# Nanobody substitutions at the surface of a flavin-dependent oxidoreductase

The target is an LLM class flavin-dependent oxidoreductase from Nocardiopsaceae bacterium YIM 96095, possibly a single domain of the full protein.

Target sequence: MFRMASPDETLRRVDGVRERAGSRVDALEFNVLLQAVLVTDDAEAKAAELATVFAHTGLDTARRVLDSPYVLVGTAEENARKLLANRERYGFGYVTTHGPGRDALAEVIPHARRLAEES

The binder is a nanobody of 118 residues.

Starting sequence: QVQLVESGGGLVQPGGSLRLSCVASGFTFSGSVINWFRQAPGKEREFVAGVNWDNGITYYADSVKGRFTVSRDDAKNTVYLQMNSLKPEDTGVYYCKRSIIFSNESLWGQGTQVTVSS

Co-folded model of the target and the binder:
Amino acid sequence: MFRMASPDETLRRVDGVRERAGSRVDALEFNVLLQAVLVTDDAEAKAAELATVFAHTGLDTARRVLDSPYVLVGTAEENARKLLANRERYGFGYVTTHGPGRDALAEVIPHARRLAEES
Amino acid sequence: QVQLVESGGGLVQPGGSLRLSCVASGFTFSGSVINWFRQAPGKEREFVAGVNWDNGITYYADSVKGRFTVSRDDAKNTVYLQMNSLKPEDTGVYYCKRSIIFSNESLWGQGTQVTVSS
């Protein structure tokens, strides 16, 4: 059964790799496969639905789904902000997703680029 | 042809109970979650409770947790909302909504009125 790492566990794993990289740490980027990407104006309701699907992975509440580094659920702008925050915190430099989320992720990326340019 | 029909609404005193039904016709609920929403006059629709049809996992808004129970009957292609300890603030039109998991595709029922009043 697949388990999704918590935010804290994800950070510990990434920090472990960063420590082993030493002086190469600034060249590190991590690939991530997002388990769901949805553009919606009701993120909490959709996250509750997804929690029923991801319950066996440890994401069994809407809050845990919304907090997961591996899930984007929200408006395009909210998802873009989370992508940038996850890039900063976890080093996620290259993101992909499963087929159902492909169009939603494509909608999010331009927002993330604009927000990154504005800050 | 493809539709959701809610029934079971009515007038009930505070502290009373009602059971709502949501029946699907023309399709099956496989791959879906079924959510109940409600809308009071002058307010936006709000989530009440839901169930994942495939695995039976239920979930509830905090305002109804412990008072409402969602269940399903596979043979009748029906989802129920058992509402206990009803309060005046539960008054509204209750809608059944079928959502496809991993999608924004959805289908709404016509709604059934619930009025909690002395």
């Amino acid at each position: 059964m697949f388990r999704m790492a918590s935010p804290d566990e994800t950070l510990r794993r990434v920090d472990g790799v960063r420590e082993r990289a030493g002086s190469r740490v600034d060249a590190l980027e991590f690939n991530v496969l997002l388990q769901a990407v949805l553009v919606t104006d009701d993120a909490e309701a959709k996250a509750a639905e997804l929690a029923t699907v991801f319950a066996h992975t440890g994401l069994d509440t809407a809050r845990r789904v919304l907090d997961s580094p591996y899930v984007l659920v929200g408006t395009a702008e909210e998802n873009a902000r989370k992508l940038l925050a996850n890039r900063e915190r976890y080093g996620f430099g290259y993101v992909t997703t499963h087929g159902p989320g492909r169009d939603a992720l494509a909608e999010v990326i331009p927002h993330a680029r604009r927000l990154a340019e504005e800050s | 042809q493809v539709q959701l029909v809610e029934s079971g609404g009515g007038l009930v005193q505070p502290g009373g109970s009602l059971r709502l039904s949501c029946v699907a016709s023309g399709f099956t609920f496989s791959g879906s979650v079924i959510n109940w929403f409600r809308q009071a006059p002058g307010k936006e629709r709000e989530f009440v409770a839901g169930v994942n049809w495939d695995n039976g996992i239920t979930y509830y808004a905090d305002s109804v947790k412990g008072r409402f129970t969602v269940s399903r009957d596979d043979a009748k292609n029906t989802v129920y909302l058992q509402m206990n300890s009803l309060k005046p603030e539960d008054t509204g039109v209750y809608y059944c909504k079928r959502s496809i998991i991993f999608s924004n595709e959805s289908l709404w029922g016509q709604g059934t009125q619930v009025t909690v009043s002395s």

Numbering runs sequentially along each chain and follows no antibody scheme. The site on the target centers on a helical stretch from Lys46 to Ala55 and a strand from Ala36 to Thr40, with Gln35 and Pro100 nearby. The nanobody approaches it with all three complementarity-determining regions, CDR1, CDR2 and CDR3.

All structures and binding outcomes here are computational estimates, and none has been measured. Each variant is made from, and compared with, the best design so far, called the reference. Substitutions are always in the binder, and the first reference is the starting design.

## 1. Phe102 to Asp

It would seem that Phe102 to Asp leaves predicted affinity for the target far lower. In the reference, this CDR3 ring packs against the target's Ala36, Leu50, Val53 and Phe54, a hydrophobic patch spanning strand and helix. The variant yields no reliable model of the complex. Aspartate is short, charged and costly to remove from water, so it is probably a poor partner for that patch.

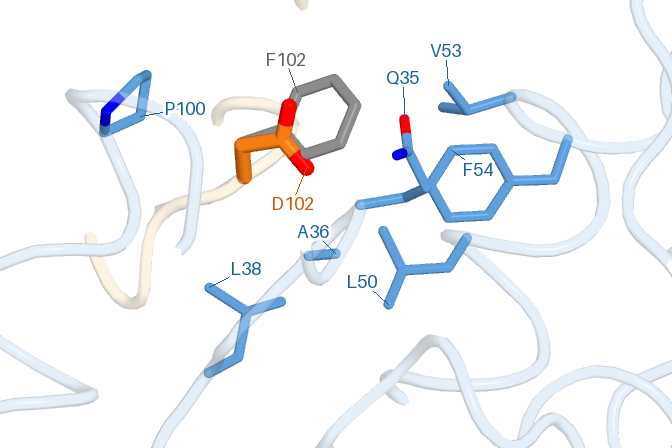
Phe102 to Asp, with the old side chain in gray, the new one in orange and target residues, including Ala36, Leu50, Val53 and Phe54, in blue. Only one of the repeated predictions is pictured each time, with dashes for its possible hydrogen bonds; only those that persist from model to model count as bonds in the text.

## 2. Ile57 to Asp

Carrying Ile57 to Asp, the binder is predicted to attach less firmly. The CDR2 isoleucine rests against the target's Thr52, whereas the aspartate variant cannot be placed with confidence. Threonine offers a methyl group as well as a hydroxyl, and the result suggests that position 57 is better suited to nonpolar contact with it.

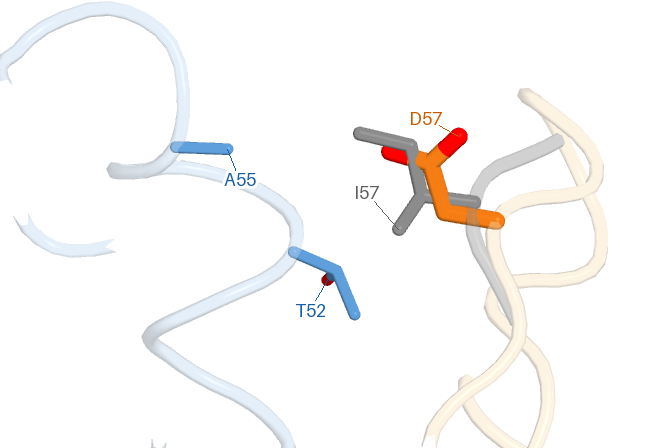
Ile57 to Asp, shown with target Thr52 and Ala55.

## 3. Asn104 to Asp

In models of the complex, the Asn104 to Asp variant binds about as favorably as the reference. The CDR3 asparagine forms a hydrogen bond to the backbone of target Val39, while aspartate only grazes Leu38 and Val39. The side chains are alike in shape, but aspartate lacks the amide's hydrogen bond donor. This bond appears dispensable, though with nothing gained the reference keeps Asn104.

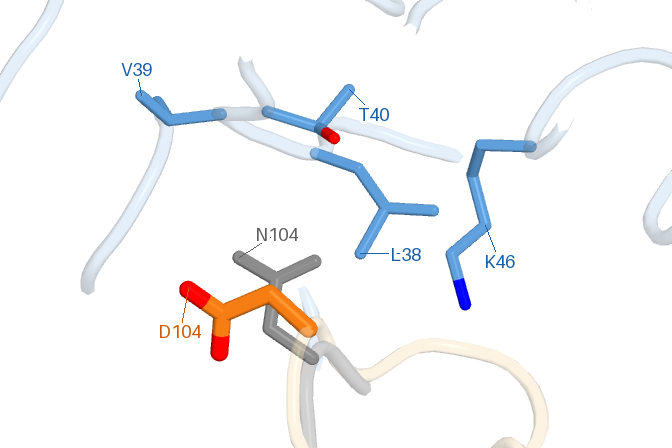
Asn104 to Asp, shown with target Leu38, Val39, Thr40 and Lys46.

## 4. Tyr59 to Ala

The predicted affinity of the Tyr59 to Ala variant is lower than that of the reference. This CDR2 tyrosine lies across Ala48, Glu49 and Thr52 on the target helix. With alanine, the binding arrangement becomes uncertain. A lone methyl group presumably cannot cover the stretch of helix that the aromatic ring spans.

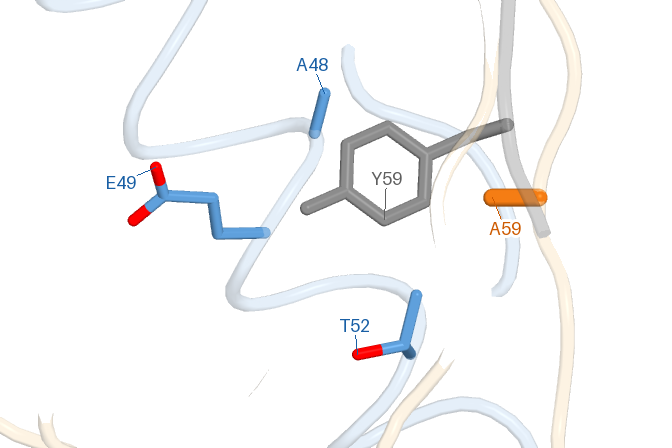
Tyr59 to Ala, shown with target Ala48, Glu49 and Thr52.

## 5. Ser103 to Thr

Ser103 to Thr appears to raise predicted affinity. Both residues form a hydrogen bond to target Lys46 through the CDR3 backbone, so the contacts do not explain the gain. Threonine's extra methyl group branches close to the main chain and may restrict the loop to a useful shape. This variant becomes the reference.

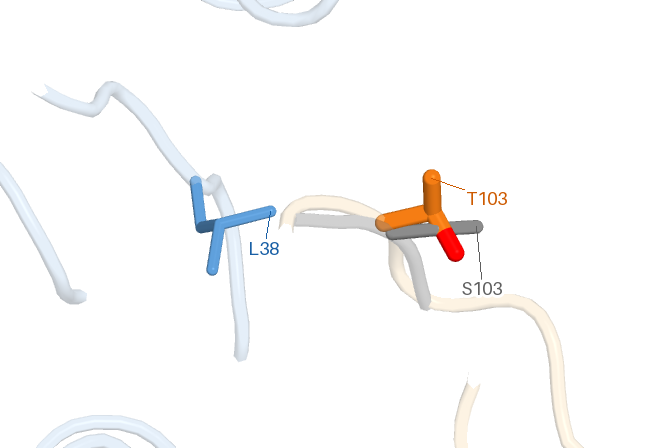
Ser103 to Thr, shown with target Leu38.

## 6. Ser99 to Ile

With Ser99 changed to Ile, the binder is expected to attach far less firmly. The CDR3 serine forms a hydrogen bond to target Glu49, as does the binder's Asn35 in CDR1. No dependable complex emerges for the variant. Isoleucine removes the hydroxyl and brings nonpolar bulk toward a carboxylate, and either change could account for the loss.

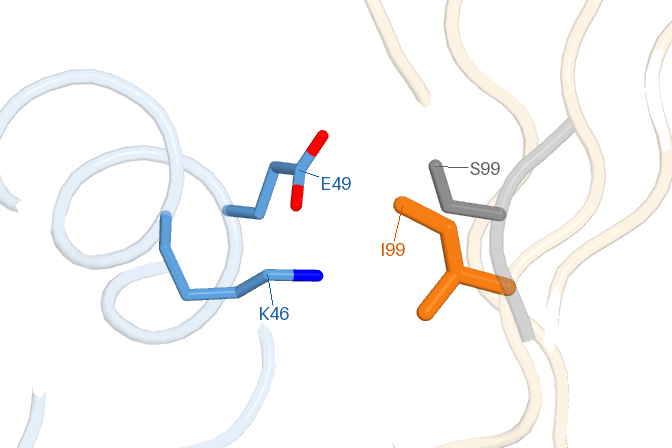
Ser99 to Ile, shown with target Lys46 and Glu49.

## 7. Val33 to Thr

When modelled with the target, the Val33 to Thr variant binds about as well as the reference. The CDR1 valine packs against target Glu49, and the similarly shaped threonine keeps this contact while adding a hydrogen bond. Elsewhere, the binder's framework residue Phe37 gains contact with target Asp42 and Ala45, and its Phe47 with Ala45. These additions bring no net predicted benefit, perhaps because polar groups must give up water to pair with each other. The reference keeps Val33.

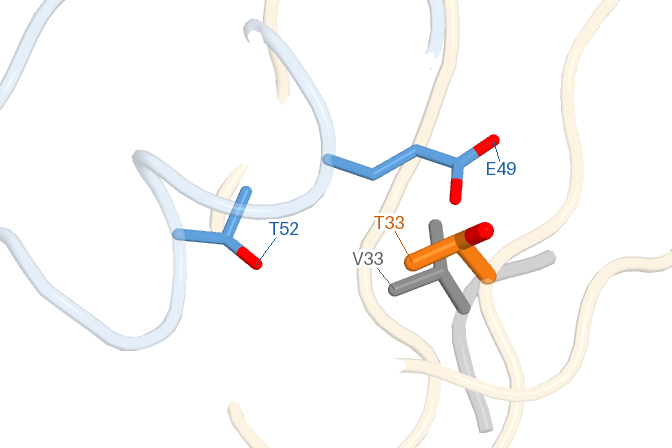
Val33 to Thr, shown with target Glu49 and Thr52.

## 8. Asn52 to Leu

Compared with the reference, the Asn52 to Leu variant has a far lower computed affinity. The binder's Asn52, in CDR2, both packs against the target's Thr52 and forms a hydrogen bond to it. The leucine variant has no convincing placement on the target. Leucine is of roughly similar size but has no polar side-chain atoms, which suggests that packing alone is insufficient here.

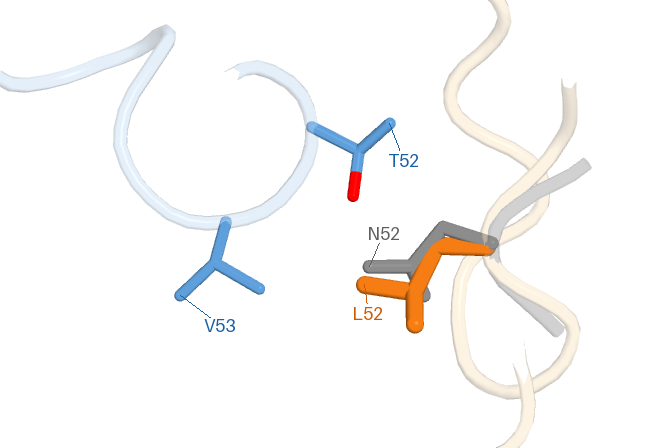
Asn52 to Leu, shown with target Thr52 and Val53.

## 9. Val33 to Lys

It would seem that Val33 to Lys sharply reduces predicted affinity. Valine sits against target Glu49, so lysine might in principle form a salt bridge, yet the variant gives no trustworthy bound structure. Since valine and threonine perform alike, the position probably needs a compact side chain and lacks room for a long, charged one.

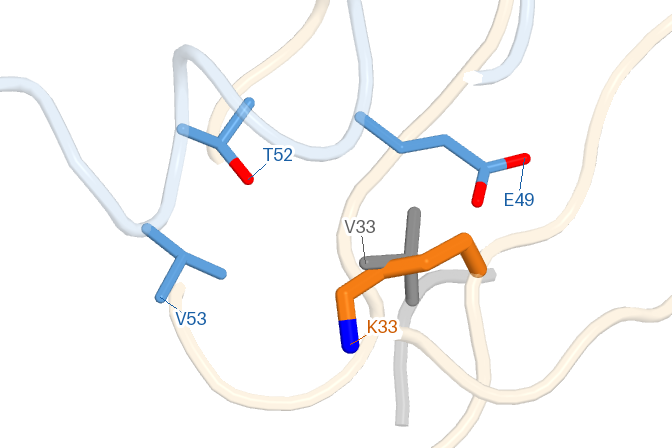
Val33 to Lys, shown with target Glu49, Thr52 and Val53.

## 10. Phe102 to Val

Carrying Phe102 to Val, the binder is predicted to hold the target far less firmly. The ring that contacts target Ala36, Leu50, Val53 and Phe54 gives way to a small branched group, and the position of the binder becomes uncertain. Valine is nonpolar, yet it shares the outcome of aspartate. The patch therefore seems to require size and reach as well as hydrophobicity.

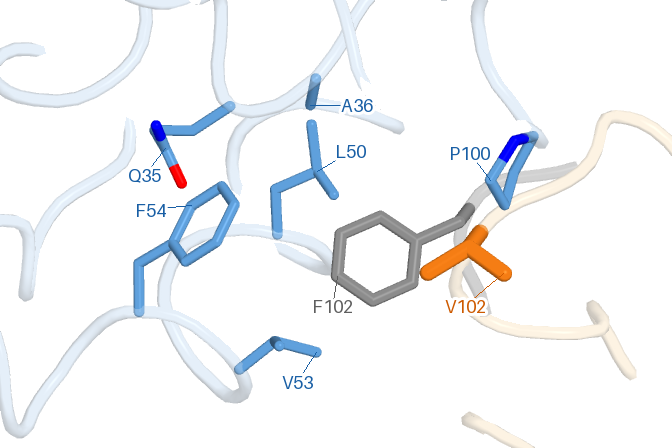
Phe102 to Val, shown with target Ala36, Leu50, Val53 and Phe54 among its neighbors.

## 11. Ile101 to Pro

In models of the complex, the Ile101 to Pro variant binds more favorably than the reference. Isoleucine packs against target Val53, and proline preserves that contact while adding a backbone hydrogen bond to target Lys46. Proline has no backbone NH, so its carbonyl must be the acceptor. Its ring also limits backbone rotation, which may hold CDR3 in a shape suited to the helix. This variant, carrying Pro101 and Thr103, becomes the reference.

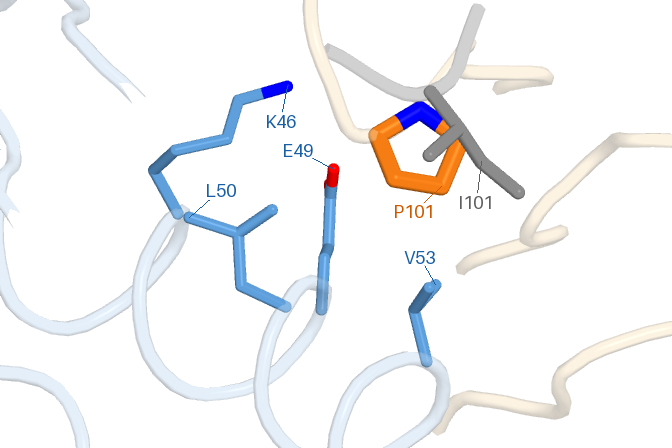
Ile101 to Pro, shown with target Lys46, Glu49, Leu50 and Val53.

## 12. Ser99 to Lys

The expected affinity of the Ser99 to Lys variant falls far below that of the reference. Serine's hydrogen bond partner, target Glu49, is opposite in charge to lysine, but no reliable complex is obtained. Target Lys46 is also close and could repel the new charge. Crowding is the simpler inference, because it also fits the result with uncharged isoleucine.

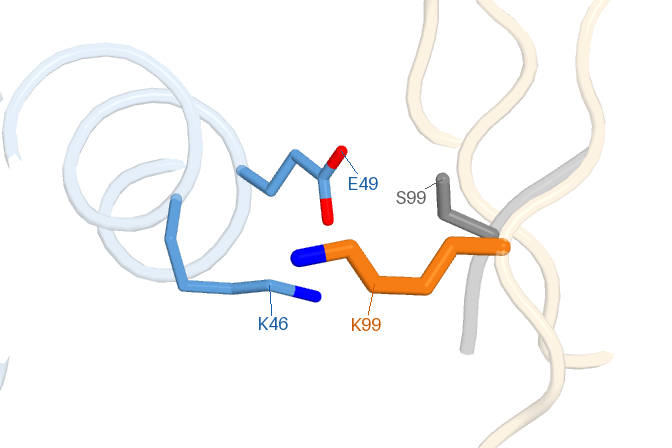
Ser99 to Lys, with the variant laid onto the earlier design's pose beside target Lys46 and Glu49.

## 13. Ile57 to Gly

Ile57 to Gly appears to lower predicted affinity. Where isoleucine packs against target Thr52, glycine hardly reaches it. The binder's Tyr59 picks up contact with target Glu49, but its Pro101 loses the backbone hydrogen bond to Lys46, suggesting a small shift across the interface. As with aspartate, the likely cost is the missing nonpolar side chain.

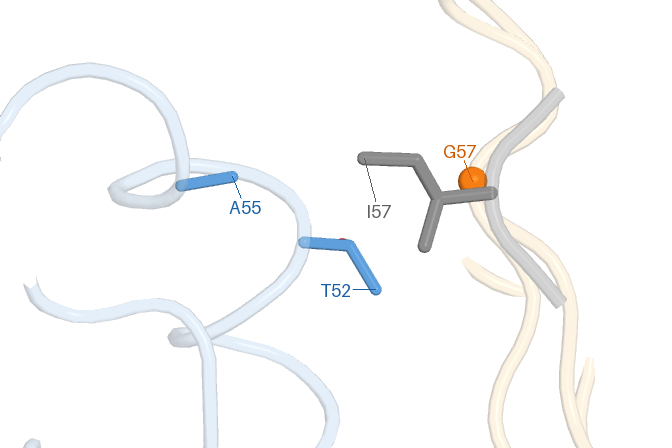
Ile57 to Gly, shown with target Thr52 and Ala55.

## 14. Ile100 to Asp

With Ile100 changed to Asp, the binder is predicted to attach more firmly. The CDR3 isoleucine makes only glancing contact with target Lys46, whereas aspartate forms a hydrogen bond to it through the binder's backbone. Neighboring Pro101 gives up its own bond to Lys46 and gains packing against target Glu49. No salt bridge appears, so the benefit may come from a subtle repositioning of the loop or from better solvation of the side chain. Asp100 joins Pro101 and Thr103 in the new reference.

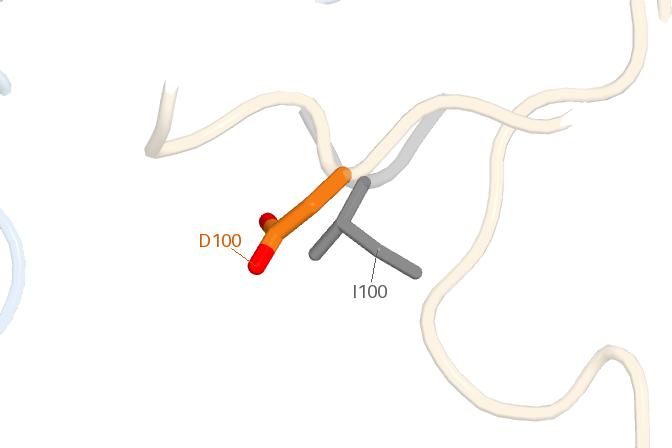
Ile100 to Asp, with no target residue close enough to be drawn.

## 15. Ser99 to Phe

Modelled against the target, the Ser99 to Phe variant binds far less favorably than the reference. A large ring replaces the hydroxyl that bonds to target Glu49, and no credible bound arrangement is found. Aliphatic, charged and aromatic replacements thus share an outcome. All are larger than serine and lack its hydroxyl, so the effects of crowding and of the lost bond cannot be separated.

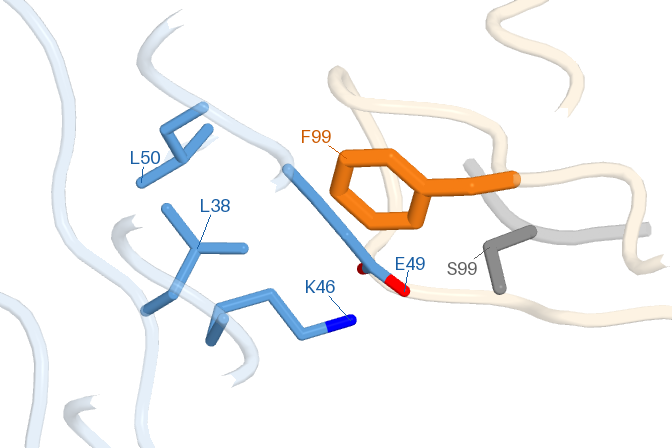
Ser99 to Phe, shown with target Leu38, Lys46, Glu49 and Leu50.

## 16. Ile57 to Leu

The computed affinity of the Ile57 to Leu variant is about the same as that of the reference. Both isomers pack against target Thr52. Together with the aspartate and glycine results, this suggests that the position needs a nonpolar side chain of moderate size, with the branch point mattering little. The reference keeps Ile57.

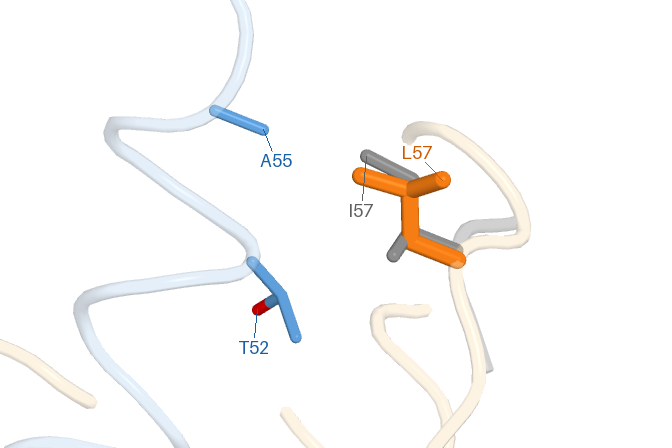
Ile57 to Leu, shown with target Thr52 and Ala55.

## 17. Asn104 to Lys

It would seem that Asn104 to Lys leaves predicted affinity far lower. Asparagine bonds to the backbone of target Val39, while the lysine variant cannot be positioned reliably. Losing that bond is unlikely to be the whole cause, since aspartate loses it without penalty. Lysine's length, or its positive charge near target Lys46, is a more plausible explanation.

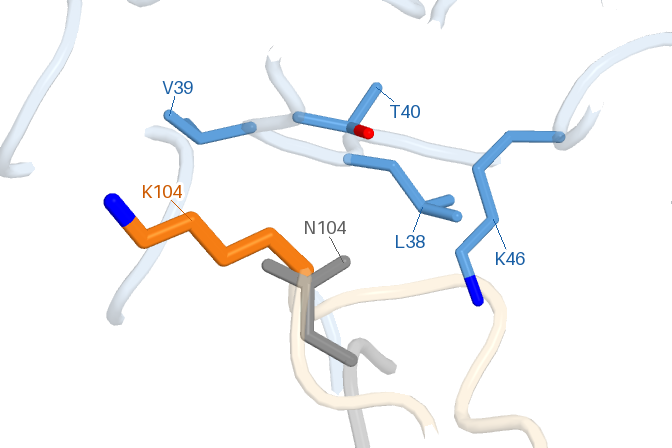
Asn104 to Lys, shown with target Leu38, Val39, Thr40 and Lys46.

## 18. Thr103 to Gln

Carrying Thr103 to Gln, the binder is expected to attach much less firmly. Threonine contacts target Lys46 through a backbone hydrogen bond, which glutamine could in principle also make, yet the modelled complex becomes unreliable. Serine and threonine are both short, so the longer side chain may crowd the nearby target Leu38 or disturb the loop.

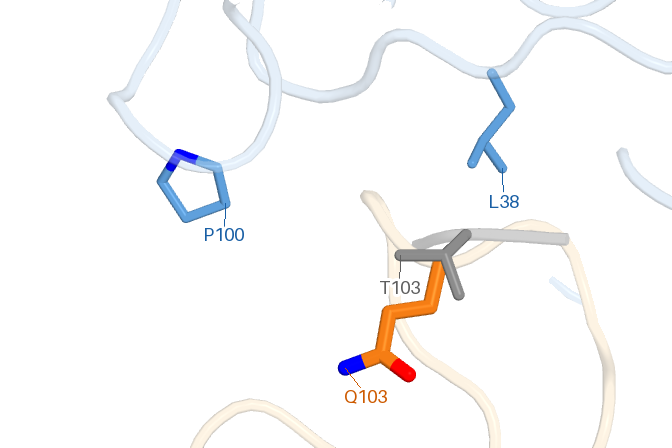
Thr103 to Gln, shown with target Leu38 and Pro100.

## 19. Asp100 to Gly

In models of the complex, the Asp100 to Gly variant binds far less favorably than the reference. Glycine retains the backbone hydrogen bond to target Lys46, so the contacts offer no explanation. It may make CDR3 too flexible, or the aspartate side chain may contribute in a way that neither isoleucine nor glycine can. The reference keeps Asp100.

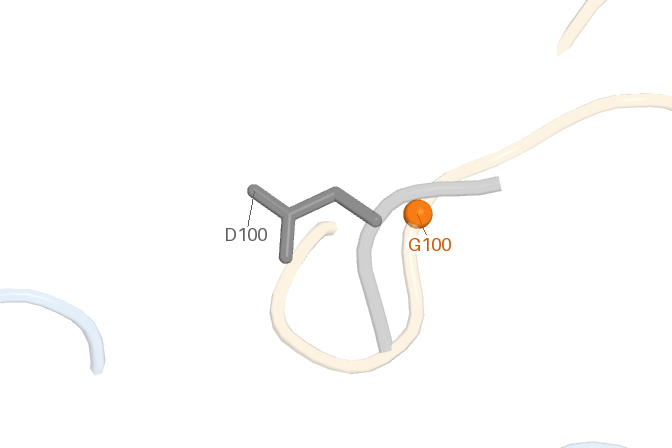
Asp100 to Gly, with no target residue close enough to be drawn.

## The resulting design

The best design is variant 14, which combines Ile100 to Asp, Ile101 to Pro and Ser103 to Thr, all in CDR3. It is predicted to bind far better than the starting design, and its interface is modelled with confidence.

Final sequence: QVQLVESGGGLVQPGGSLRLSCVASGFTFSGSVINWFRQAPGKEREFVAGVNWDNGITYYADSVKGRFTVSRDDAKNTVYLQMNSLKPEDTGVYYCKRSDPFTNESLWGQGTQVTVSS

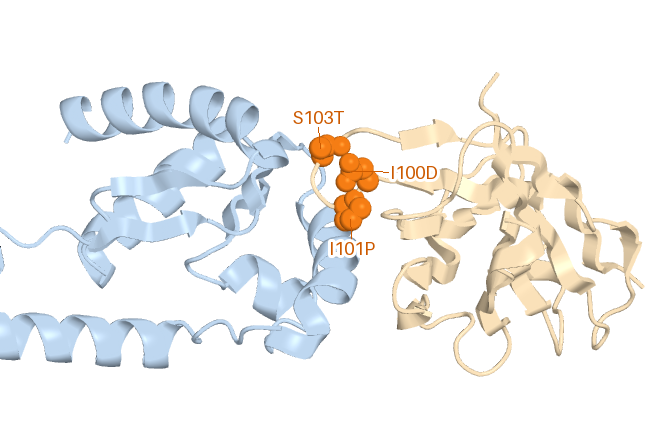
The whole final complex, with the target in pale blue, the binder in pale orange and the side chains that differ from the start as orange spheres.

## What this target wants from a binder

The predictions favor a large hydrophobic side chain at binder position 102, where phenylalanine covers target Ala36, Leu50, Val53 and Phe54. Around it, they favor Asp100, Pro101 and Thr103. The first and last of these bond to target Lys46 through their backbones, while proline packs against Glu49 and Val53, so loop shape probably matters alongside side-chain contact.

Around target Glu49, the models prefer compact residues: serine at binder position 99 and valine or threonine at 33. Around target Thr52, they prefer the binder's hydrogen-bonding Asn52, isoleucine or leucine at 57, and the broad ring of Tyr59. Binder position 104 accepts asparagine or aspartate. The binder's Asn35 and Asn55 also form hydrogen bonds, to Glu49 and the Thr52 backbone respectively, but their importance is untested.

The predictions disfavor shrinking the binder's packing residues at 57, 59 and 102, enlarging Ser99, lengthening Thr103, removing the amide of Asn52 and placing glycine at 100. They also disfavor lysine at 33, 99 and 104, even where a target carboxylate lies close by. At this site, a side chain seems to need the right size and shape before its charge can help.